# Designing an antibody against MJ1213

The target is the uncharacterized protein MJ1213 from Methanocaldococcus jannaschii.

Target sequence: MKDRKILNEILSNTINELNLNDKKANIKIKIKPLKRKIASISLTNKTIYINKNILPYLSDEEIRFILAHELLHLKYGKYHINEFEEELLFLFPNKEAILINLINKLHQKK

Starting antibody Fv, numbered sequentially along each chain: VH: EVQLVQSGAEVKKPGESLKISCKGSGYTFTNYATGWVRQMPGKGLEWMGIIYPRNSNTRYSPSFQGQVTISADKSITTAYLQWSSLKASDTAMYYCARIDLLLDYISYHWGQGTLVTVSS VL: DIVMTQTPLSSPVTLGQPASISCRSSQSLLDGAEKNQLYWLQQRPGQPPRLLIYEASNRFSGVPDRFSGSGAGTDFTLKISRVEAEDVGVYYCMQLLEFPDTFGGGTKVEIK

A model of the two together, with the target as the first chain:
Amino acid sequence: MKDRKILNEILSNTINELNLNDKKANIKIKIKPLKRKIASISLTNKTIYINKNILPYLSDEEIRFILAHELLHLKYGKYHINEFEEELLFLFPNKEAILINLINKLHQKK
Amino acid sequence: EVQLVQSGAEVKKPGESLKISCKGSGYTFTNYATGWVRQMPGKGLEWMGIIYPRNSNTRYSPSFQGQVTISADKSITTAYLQWSSLKASDTAMYYCARIDLLLDYISYHWGQGTLVTVSS
Amino acid sequence: DIVMTQTPLSSPVTLGQPASISCRSSQSLLDGAEKNQLYWLQQRPGQPPRLLIYEASNRFSGVPDRFSGSGAGTDFTLKISRVEAEDVGVYYCMQLLEFPDTFGGGTKVEIK
């Protein structure tokens, strides 16, 4: 259930949650083999890269978390400043549980 | 503040067992991998392996597979490196590190090191 | 395993003069997100390593601007524009593209 249409729907909803609507038209998702990372953002290219090898195993909530995390870099830049972490925790009070699940999926290379 | 505090220096004889520790604080221990790095006297850094404390999943460098055991006790936020039978060639400085692996650049947060001396 | 080769092994430098350290990998370190997974570490005498440069060219927080990283693919360089007494130590490149993590052999920077 990880087709492009679903990814774009989650992206659009997440942009709305973060109040980034003025940047929506410029933000793309690319699916790439990243090996050790789950996702990455290029602020120059306005592109979020999602790890090809783990994407089929991610839930919609996990995808939403990943997209929110990367999109917050558009607000706050490269670093995890206090405002970044506070907004992420506000949106995802279960952040620690989500991170644990992502770590487990990263290491399920079967 | 992220801190990794390692157990103190050890002086051992060949054939003895040893378990050294690395206690993490200032972060949620089960959300991060903890790795071990060896530095032999006058030599460079060697990655030994990594543990994910949530599920105790470990991965070793091929050079260290079967030579050491990496473990963790998440109830006390502590990772361990242990030998069942030390050799003189195990004389080295051993560092633990918290490794951030998920979404941003990868970084190591290093412990202070544990010097292990094995001599007959 | 990705092999990392550093040159020189030793770089004695007059205080205030530049130093340049080269690192070559056995395969490209460029990931699918167009980032080079090459990291530079500094180890001062008697201390654990610390991060200087992440993803080839980005200075870590608190690292002086006399440190700069460059390169891509398989060839990378760390430069210190004006070596200070506190810069004495061993510098390592490290790849974090894929397991196992691997380090260069190190370059000792010292004041001559």

All structures and outcomes here are computed predictions, and none has been measured in a laboratory.

## Trial 1: Heavy-chain threonine 28 to lysine, light-chain leucine 97 to tyrosine

Heavy-chain Thr28 hydrogen-bonds to target Glu96, while light-chain Leu97 grazes target Lys35 and Arg36. What do a positive charge and a ring change?

Prediction: The design finishes level with the start, which remains the running best. Lys28 forms a salt bridge with target Glu96 and Tyr97 rests against target Lys35, but heavy-chain Leu103 loses packing, perhaps offsetting both.

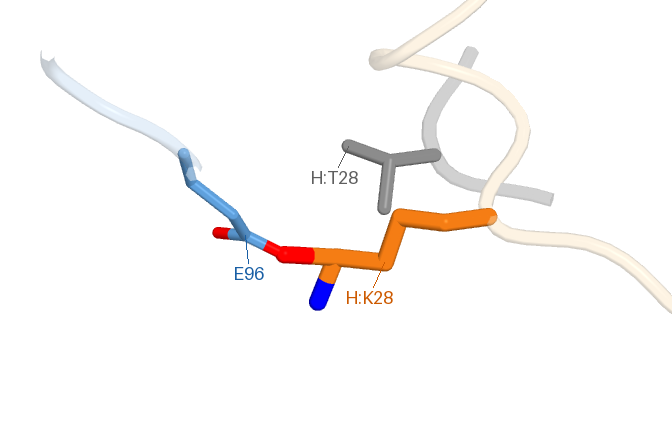
Heavy-chain threonine 28 to lysine beside target Glu96, with the old side chain gray, the new one orange and target residues blue. These views use one predicted model apiece and draw its polar contacts as dashes; only those that persist from model to model count as bonds in the text.

## Trial 2: Heavy-chain threonine 28 to tyrosine and arginine 59 to tyrosine

Heavy-chain Thr28 bonds to target Glu96, whereas Arg59 has no lasting target partner. How do tyrosines fare in their place?

Prediction: Little changes, and neither is kept. Tyr59 reaches target His107, but Tyr28 gives up the hydrogen bond, so gain and loss may cancel.

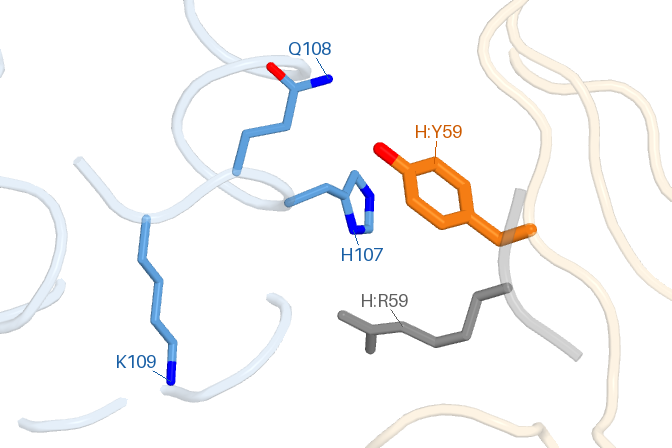
Heavy-chain arginine 59 to tyrosine, with target His107, Gln108 and Lys109.

## Trial 3: Light-chain glutamate 98 to aspartate

Light-chain Glu98 forms a salt bridge with target Lys35. Does shortening the acid matter?

Prediction: It is a tie, so Glu98 stays. Aspartate preserves the bridge, suggesting that either length can deliver the charge.

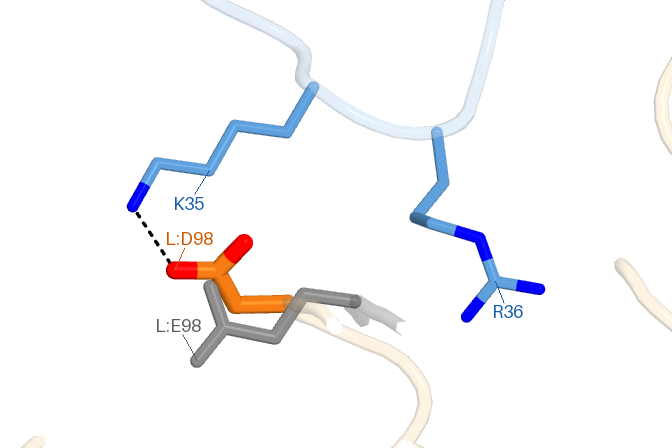
Light-chain glutamate 98 to aspartate, with target Lys35 and Arg36.

## Trial 4: Light-chain alanine 33 to leucine and glutamine 37 to tryptophan

Light-chain Ala33 lies against target Tyr49, and Gln37 brushes target Lys37. What happens when both grow?

Prediction: This design comes out far behind and is dropped. It has no reliably predicted position on the target, so there are no new contacts to interpret. Crowding by either substitution is plausible.

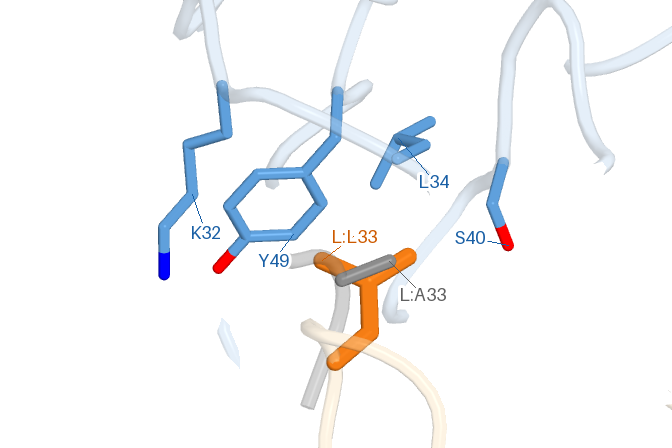
Light-chain alanine 33 to leucine, with target Lys32, Leu34, Ser40 and Tyr49.

## Trial 5: Light-chain phenylalanine 99 to tyrosine

In CDR-L3, light-chain Phe99 leans on target Arg36. Does adding a hydroxyl make a difference?

Prediction: Tyrosine comes out ahead and joins the running best. The ring still meets Arg36, and heavy-chain Asn57 gains a hydrogen bond to the backbone of target His107. A more polar ring may suit its charged neighbor, though the local contacts do not establish why.

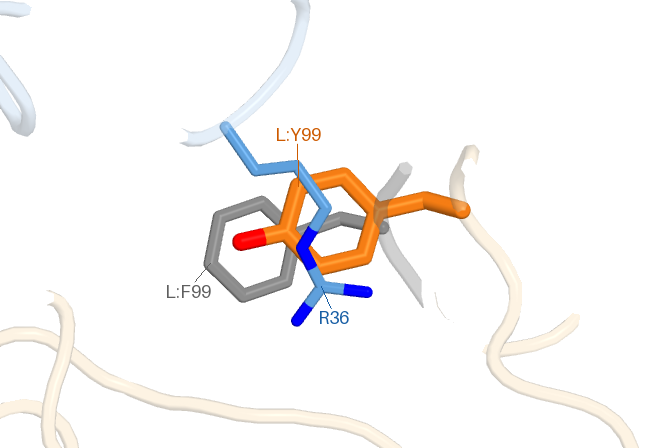
Light-chain phenylalanine 99 to tyrosine, with target Arg36.

## Trial 6: Heavy-chain asparagine 57 to tyrosine

Heavy-chain Asn57 bonds to the target's His107 backbone and touches its Lys109. What does a ring do here?

Prediction: The two designs are about even, and Asn57 remains. Tyrosine lies against both target residues, apparently trading the hydrogen bond for comparable packing.

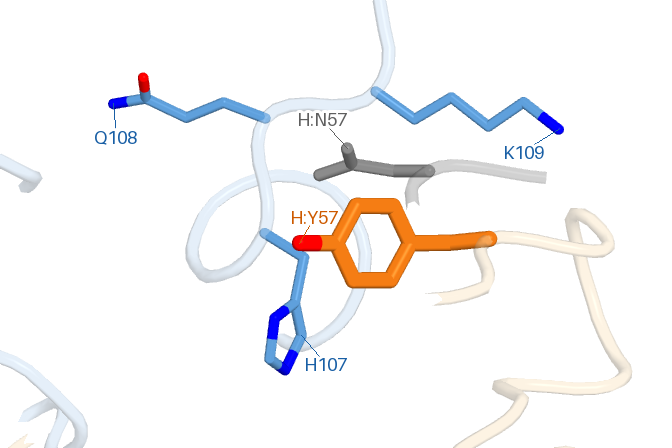
Heavy-chain asparagine 57 to tyrosine, with target His107, Gln108 and Lys109.

## Trial 7: Heavy-chain serine 56 to alanine, light-chain glutamate 98 to aspartate

Heavy-chain Ser56 skims target Lys109, and light-chain Glu98 pairs with target Lys35. What follows from trimming both?

Prediction: Neither design pulls ahead, so the running best stands. Ala56 makes no stable contact and Asp98 retains the salt bridge, suggesting that the serine hydroxyl contributes little.

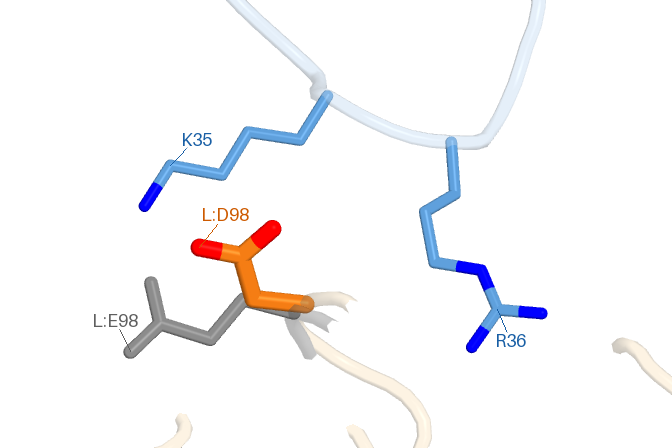
Light-chain glutamate 98 to aspartate, near target Lys35 and Arg36.

## Trial 8: Heavy-chain leucine 101 to histidine

In CDR-H3, heavy-chain Leu101 touches Leu106 on a target helix. How does a polar ring compare?

Prediction: Histidine comes out ahead and is carried forward. It keeps that contact, lies against target His107, and hydrogen-bonds to target Arg36 and His107. Its flat ring may fit this site better than a branched chain, with the bonds possibly helping.

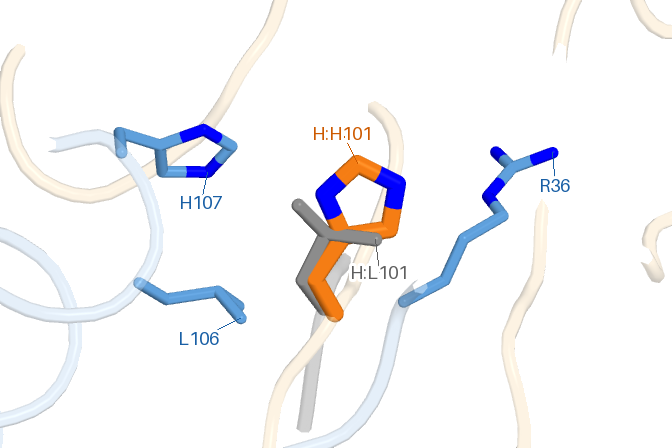
Heavy-chain leucine 101 to histidine, with target Arg36, Leu106 and His107.

## Trial 9: Heavy-chain threonine 34 to isoleucine and leucine 102 to glycine, light-chain leucine 96 to valine

Heavy-chain Thr34 has no regular target contact, heavy-chain Leu102 meets target Ile103, and light-chain Leu96 meets target Arg36. What if the threonine turns hydrophobic and both leucines shrink?

Prediction: The design edges slightly ahead, and all three substitutions are kept. Ile34 and Gly102 make no persistent contact and Val96 only grazes target Arg36, but light-chain Tyr99 gains a hydrogen bond to that arginine. The loops may have more room to settle, though no single substitution can be credited.

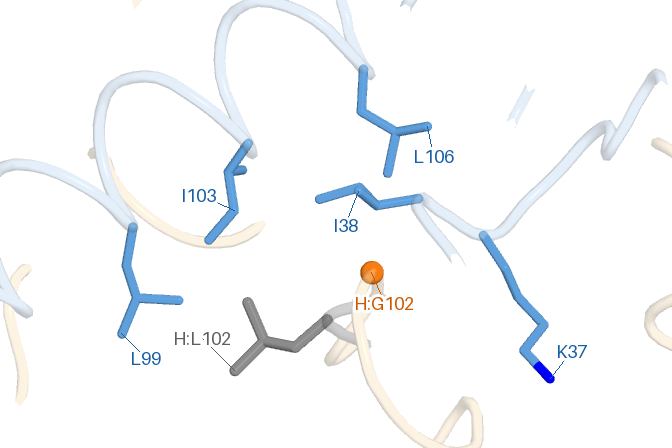
Heavy-chain leucine 102 to glycine, with target Lys37, Ile38 and Ile103.

## Trial 10: Heavy-chain asparagine 31 to leucine, light-chain leucine 97 to glutamate

Heavy-chain Asn31 rests on target Ile100, while light-chain Leu97 hardly reaches target Lys35 and Arg36. What comes of making the first hydrophobic and the second acidic?

Prediction: Together they come out ahead, giving a new running best. Leu31 covers target Leu99 and Ile100, a plausible match for this hydrophobic helix face. Glu97 remains at the fringe, although attraction to the nearby positive charges could also contribute.

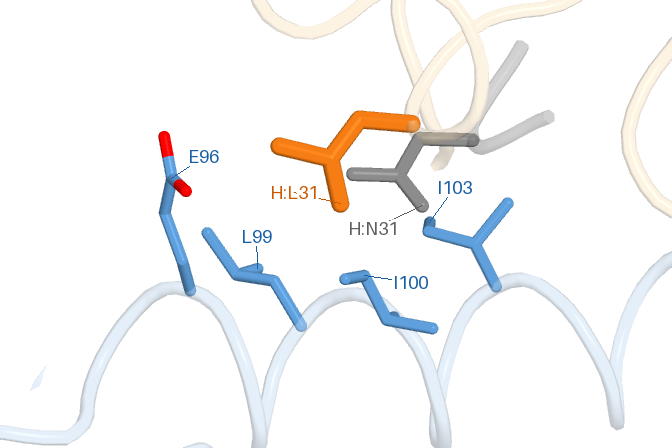
Heavy-chain asparagine 31 to leucine, with target Glu96, Leu99, Ile100 and Ile103.

## Trial 11: Heavy-chain histidine 101 to leucine, light-chain glycine 32 to alanine and glutamate 34 to glycine

Heavy-chain His101 now touches target Ile103. Light-chain Gly32 skims the target around Pro33, and light-chain Glu34 hydrogen-bonds to target Asn45. How does replacing all three play out?

Prediction: The result falls far behind and is discarded. Leu101 still meets target Ile103 and Ala32 presses on target Pro33, but Gly34 loses the hydrogen bond. That loss, the missing ring and altered CDR-L1 flexibility may each play a part.

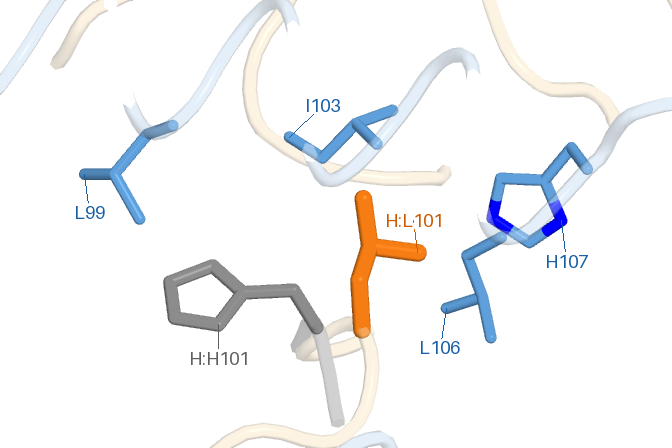
Heavy-chain histidine 101 to leucine, with target Leu99, Ile103, Leu106 and His107.

## Trial 12: Heavy-chain alanine 33 to leucine and histidine 101 to phenylalanine

Heavy-chain Ala33 just reaches target His107, and His101 sits against target Ile103. What do larger hydrophobic side chains do here?

Prediction: The pair comes out ahead, and both are kept. Leu33 settles against target His107, while Phe101 contacts target Ile38, Leu99, Leu102 and Ile103. Fuller burial of this hydrophobic patch probably helps, but the two contributions cannot be separated.

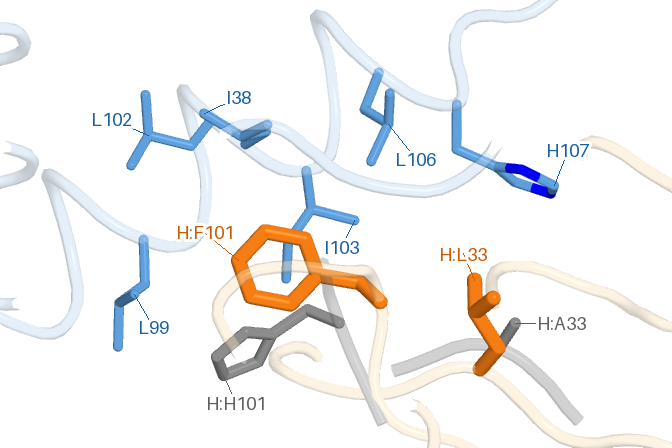
Heavy-chain histidine 101 to phenylalanine and alanine 33 to leucine, with target Ile38, Leu99, Leu102, Ile103 and His107.

## Trial 13: Heavy-chain aspartate 104 to leucine

Heavy-chain Asp104 hydrogen-bonds to target His69, His73 and His80. How does a nonpolar side chain of similar shape compare?

Prediction: Leucine comes out behind, so Asp104 stays. Leu104 touches target His73 and His80, and its backbone bonds to target Lys37, but the bonds to the histidines vanish. This cluster seems to prefer a polar partner.

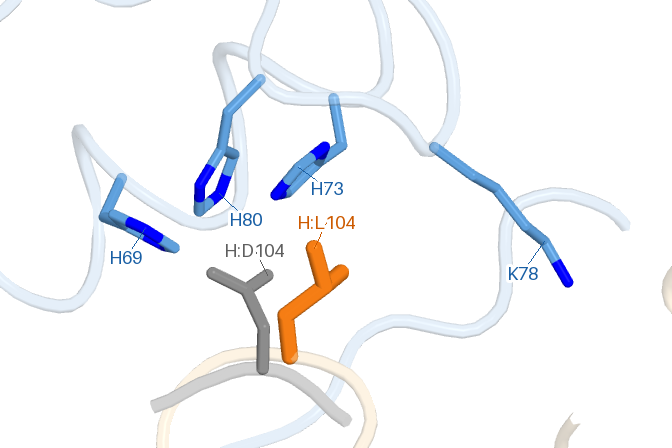
Heavy-chain aspartate 104 to leucine, with target His69, His73 and His80.

## Trial 14: Heavy-chain leucine 31 to valine, light-chain serine 61 to valine

Heavy-chain Leu31 now spans target Glu96, Leu99, Ile100 and Ile103, and light-chain Ser61 brushes target Tyr79. What if both become valine?

Prediction: The design slips slightly behind and is set aside. Val61 packs against target Tyr79, but Val31 holds only target Leu99 and Ile100. Its shorter reach may outweigh the added contact.

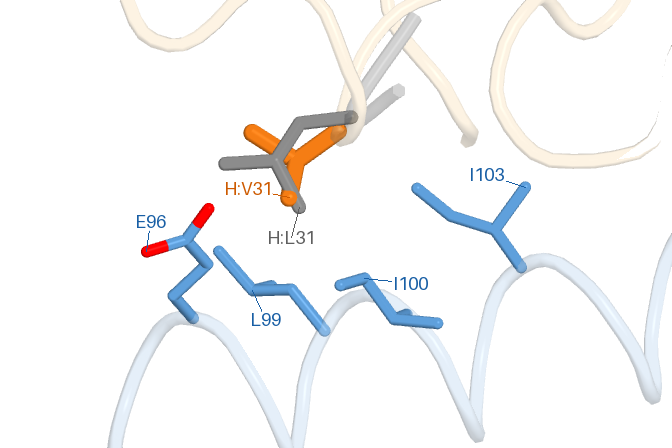
Heavy-chain leucine 31 to valine, with target Glu96, Leu99, Ile100 and Ile103.

## Trial 15: Light-chain tyrosine 99 to phenylalanine

Light-chain Tyr99 lies against target Arg36 and hydrogen-bonds to it. What does removing the hydroxyl do in this setting?

Prediction: Phenylalanine comes out behind, and Tyr99 is retained. The ring touches target Arg36 and His107 but loses the hydrogen bond. Together with trial 5, this suggests that the hydroxyl matters.

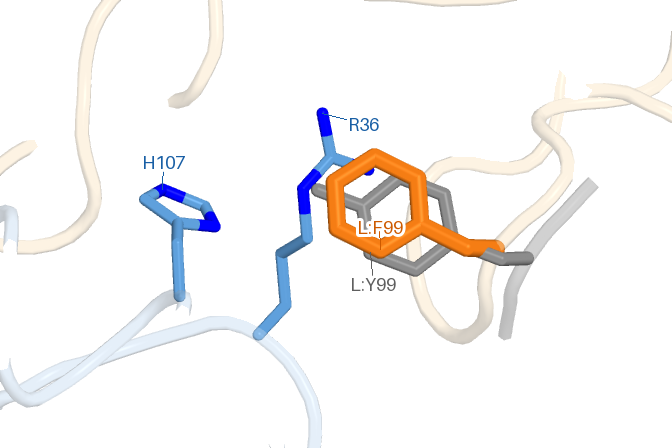
Light-chain tyrosine 99 to phenylalanine, with target Arg36 and His107.

## Trial 16: Heavy-chain leucine 31 to isoleucine

Heavy-chain Leu31 lies along the target helix from Glu96 to Ile103. Does moving its branch point matter?

Prediction: Isoleucine trails slightly, leaving Leu31 in place. It keeps target Leu99, Ile100 and Ile103 but misses Glu96, while heavy-chain Phe101 loses target Ile38 and Leu102. As with valine, branching near the backbone may fit less well.

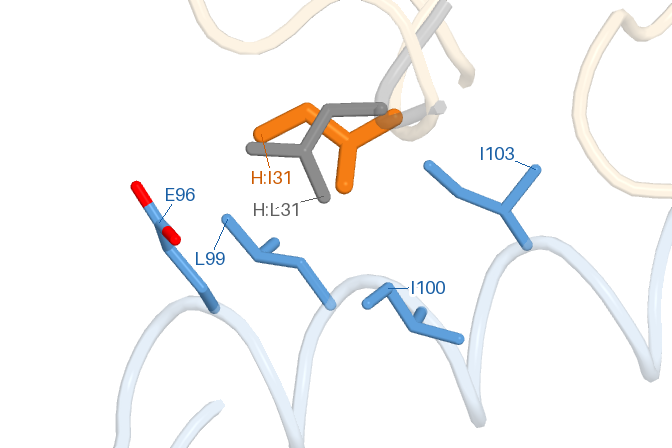
Heavy-chain leucine 31 to isoleucine, with target Glu96, Leu99, Ile100 and Ile103.

## Trial 17: Heavy-chain phenylalanine 101 to tyrosine

Heavy-chain Phe101 nestles among target Ile38, Leu99, Leu102 and Ile103. What does a hydroxyl do on this ring?

Prediction: The outcome is about level, and Phe101 stays. Tyr101 retains only target Leu99 and Ile103, but heavy-chain Leu103 picks up target Ile38, perhaps compensating.

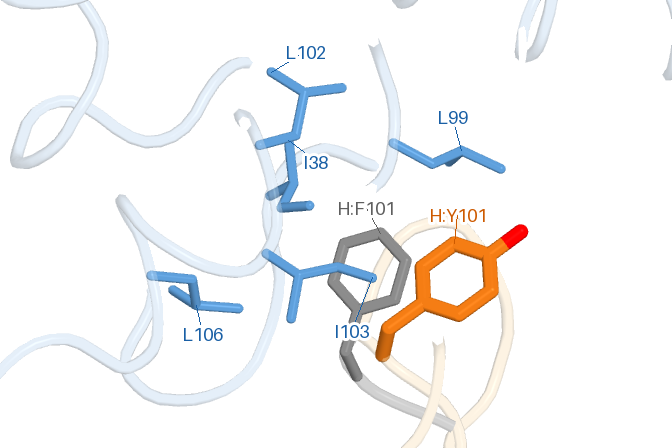
Heavy-chain phenylalanine 101 to tyrosine, with target Ile38, Leu99, Leu102 and Ile103.

## The overall best design

The design from trial 12 is the overall best, far ahead of the start in the prediction and with a confidently modelled interface. It carries heavy-chain Leu31, Leu33, Ile34, Phe101 and Gly102, and light-chain Val96, Glu97 and Tyr99.

Its sequence: VH: EVQLVQSGAEVKKPGESLKISCKGSGYTFTLYLIGWVRQMPGKGLEWMGIIYPRNSNTRYSPSFQGQVTISADKSITTAYLQWSSLKASDTAMYYCARIDFGLDYISYHWGQGTLVTVSS VL: DIVMTQTPLSSPVTLGQPASISCRSSQSLLDGAEKNQLYWLQQRPGQPPRLLIYEASNRFSGVPDRFSGSGAGTDFTLKISRVEAEDVGVYYCMQVEEYPDTFGGGTKVEIK

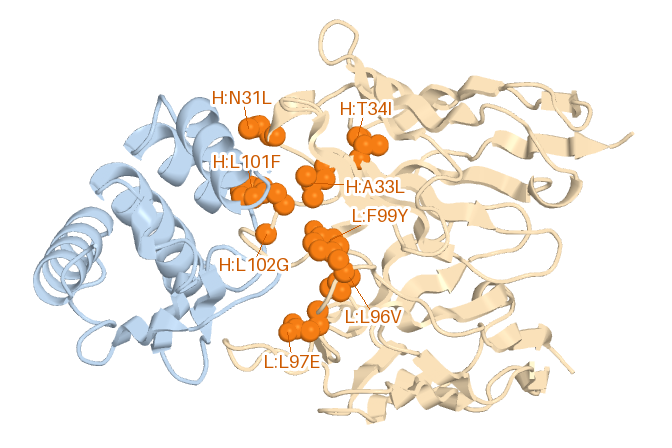
The whole complex, with the target pale blue, the binder pale orange and side chains that differ from the start as orange spheres.

## What this target wants from a binder

The predictions favor hydrophobic cover for the target helix bearing Leu99, Ile100 and Ile103. On the heavy chain, that means leucine at 31 and phenylalanine or tyrosine at 101, with Leu33 and Tyr52 against target His107. Glycine suffices at heavy-chain 102, whose backbone bonds to that of target Ile38.

Elsewhere they favor polar partners. Heavy-chain Asp104 serves the target's histidine cluster, and light-chain Tyr99 offers target Arg36 both a ring and a hydrogen bond. Light-chain acids at 98, 101 and 55 pair with target Lys35, Arg36 and Lys37 respectively, with either acid acceptable at 98.

The predictions disfavor leucine at heavy-chain 104, removing the hydroxyl at light-chain 99 and, mildly, branching near the backbone at heavy-chain 31. Both large setbacks involve CDR-L1, always among several substitutions, so leaving that loop as it is looks the safer choice.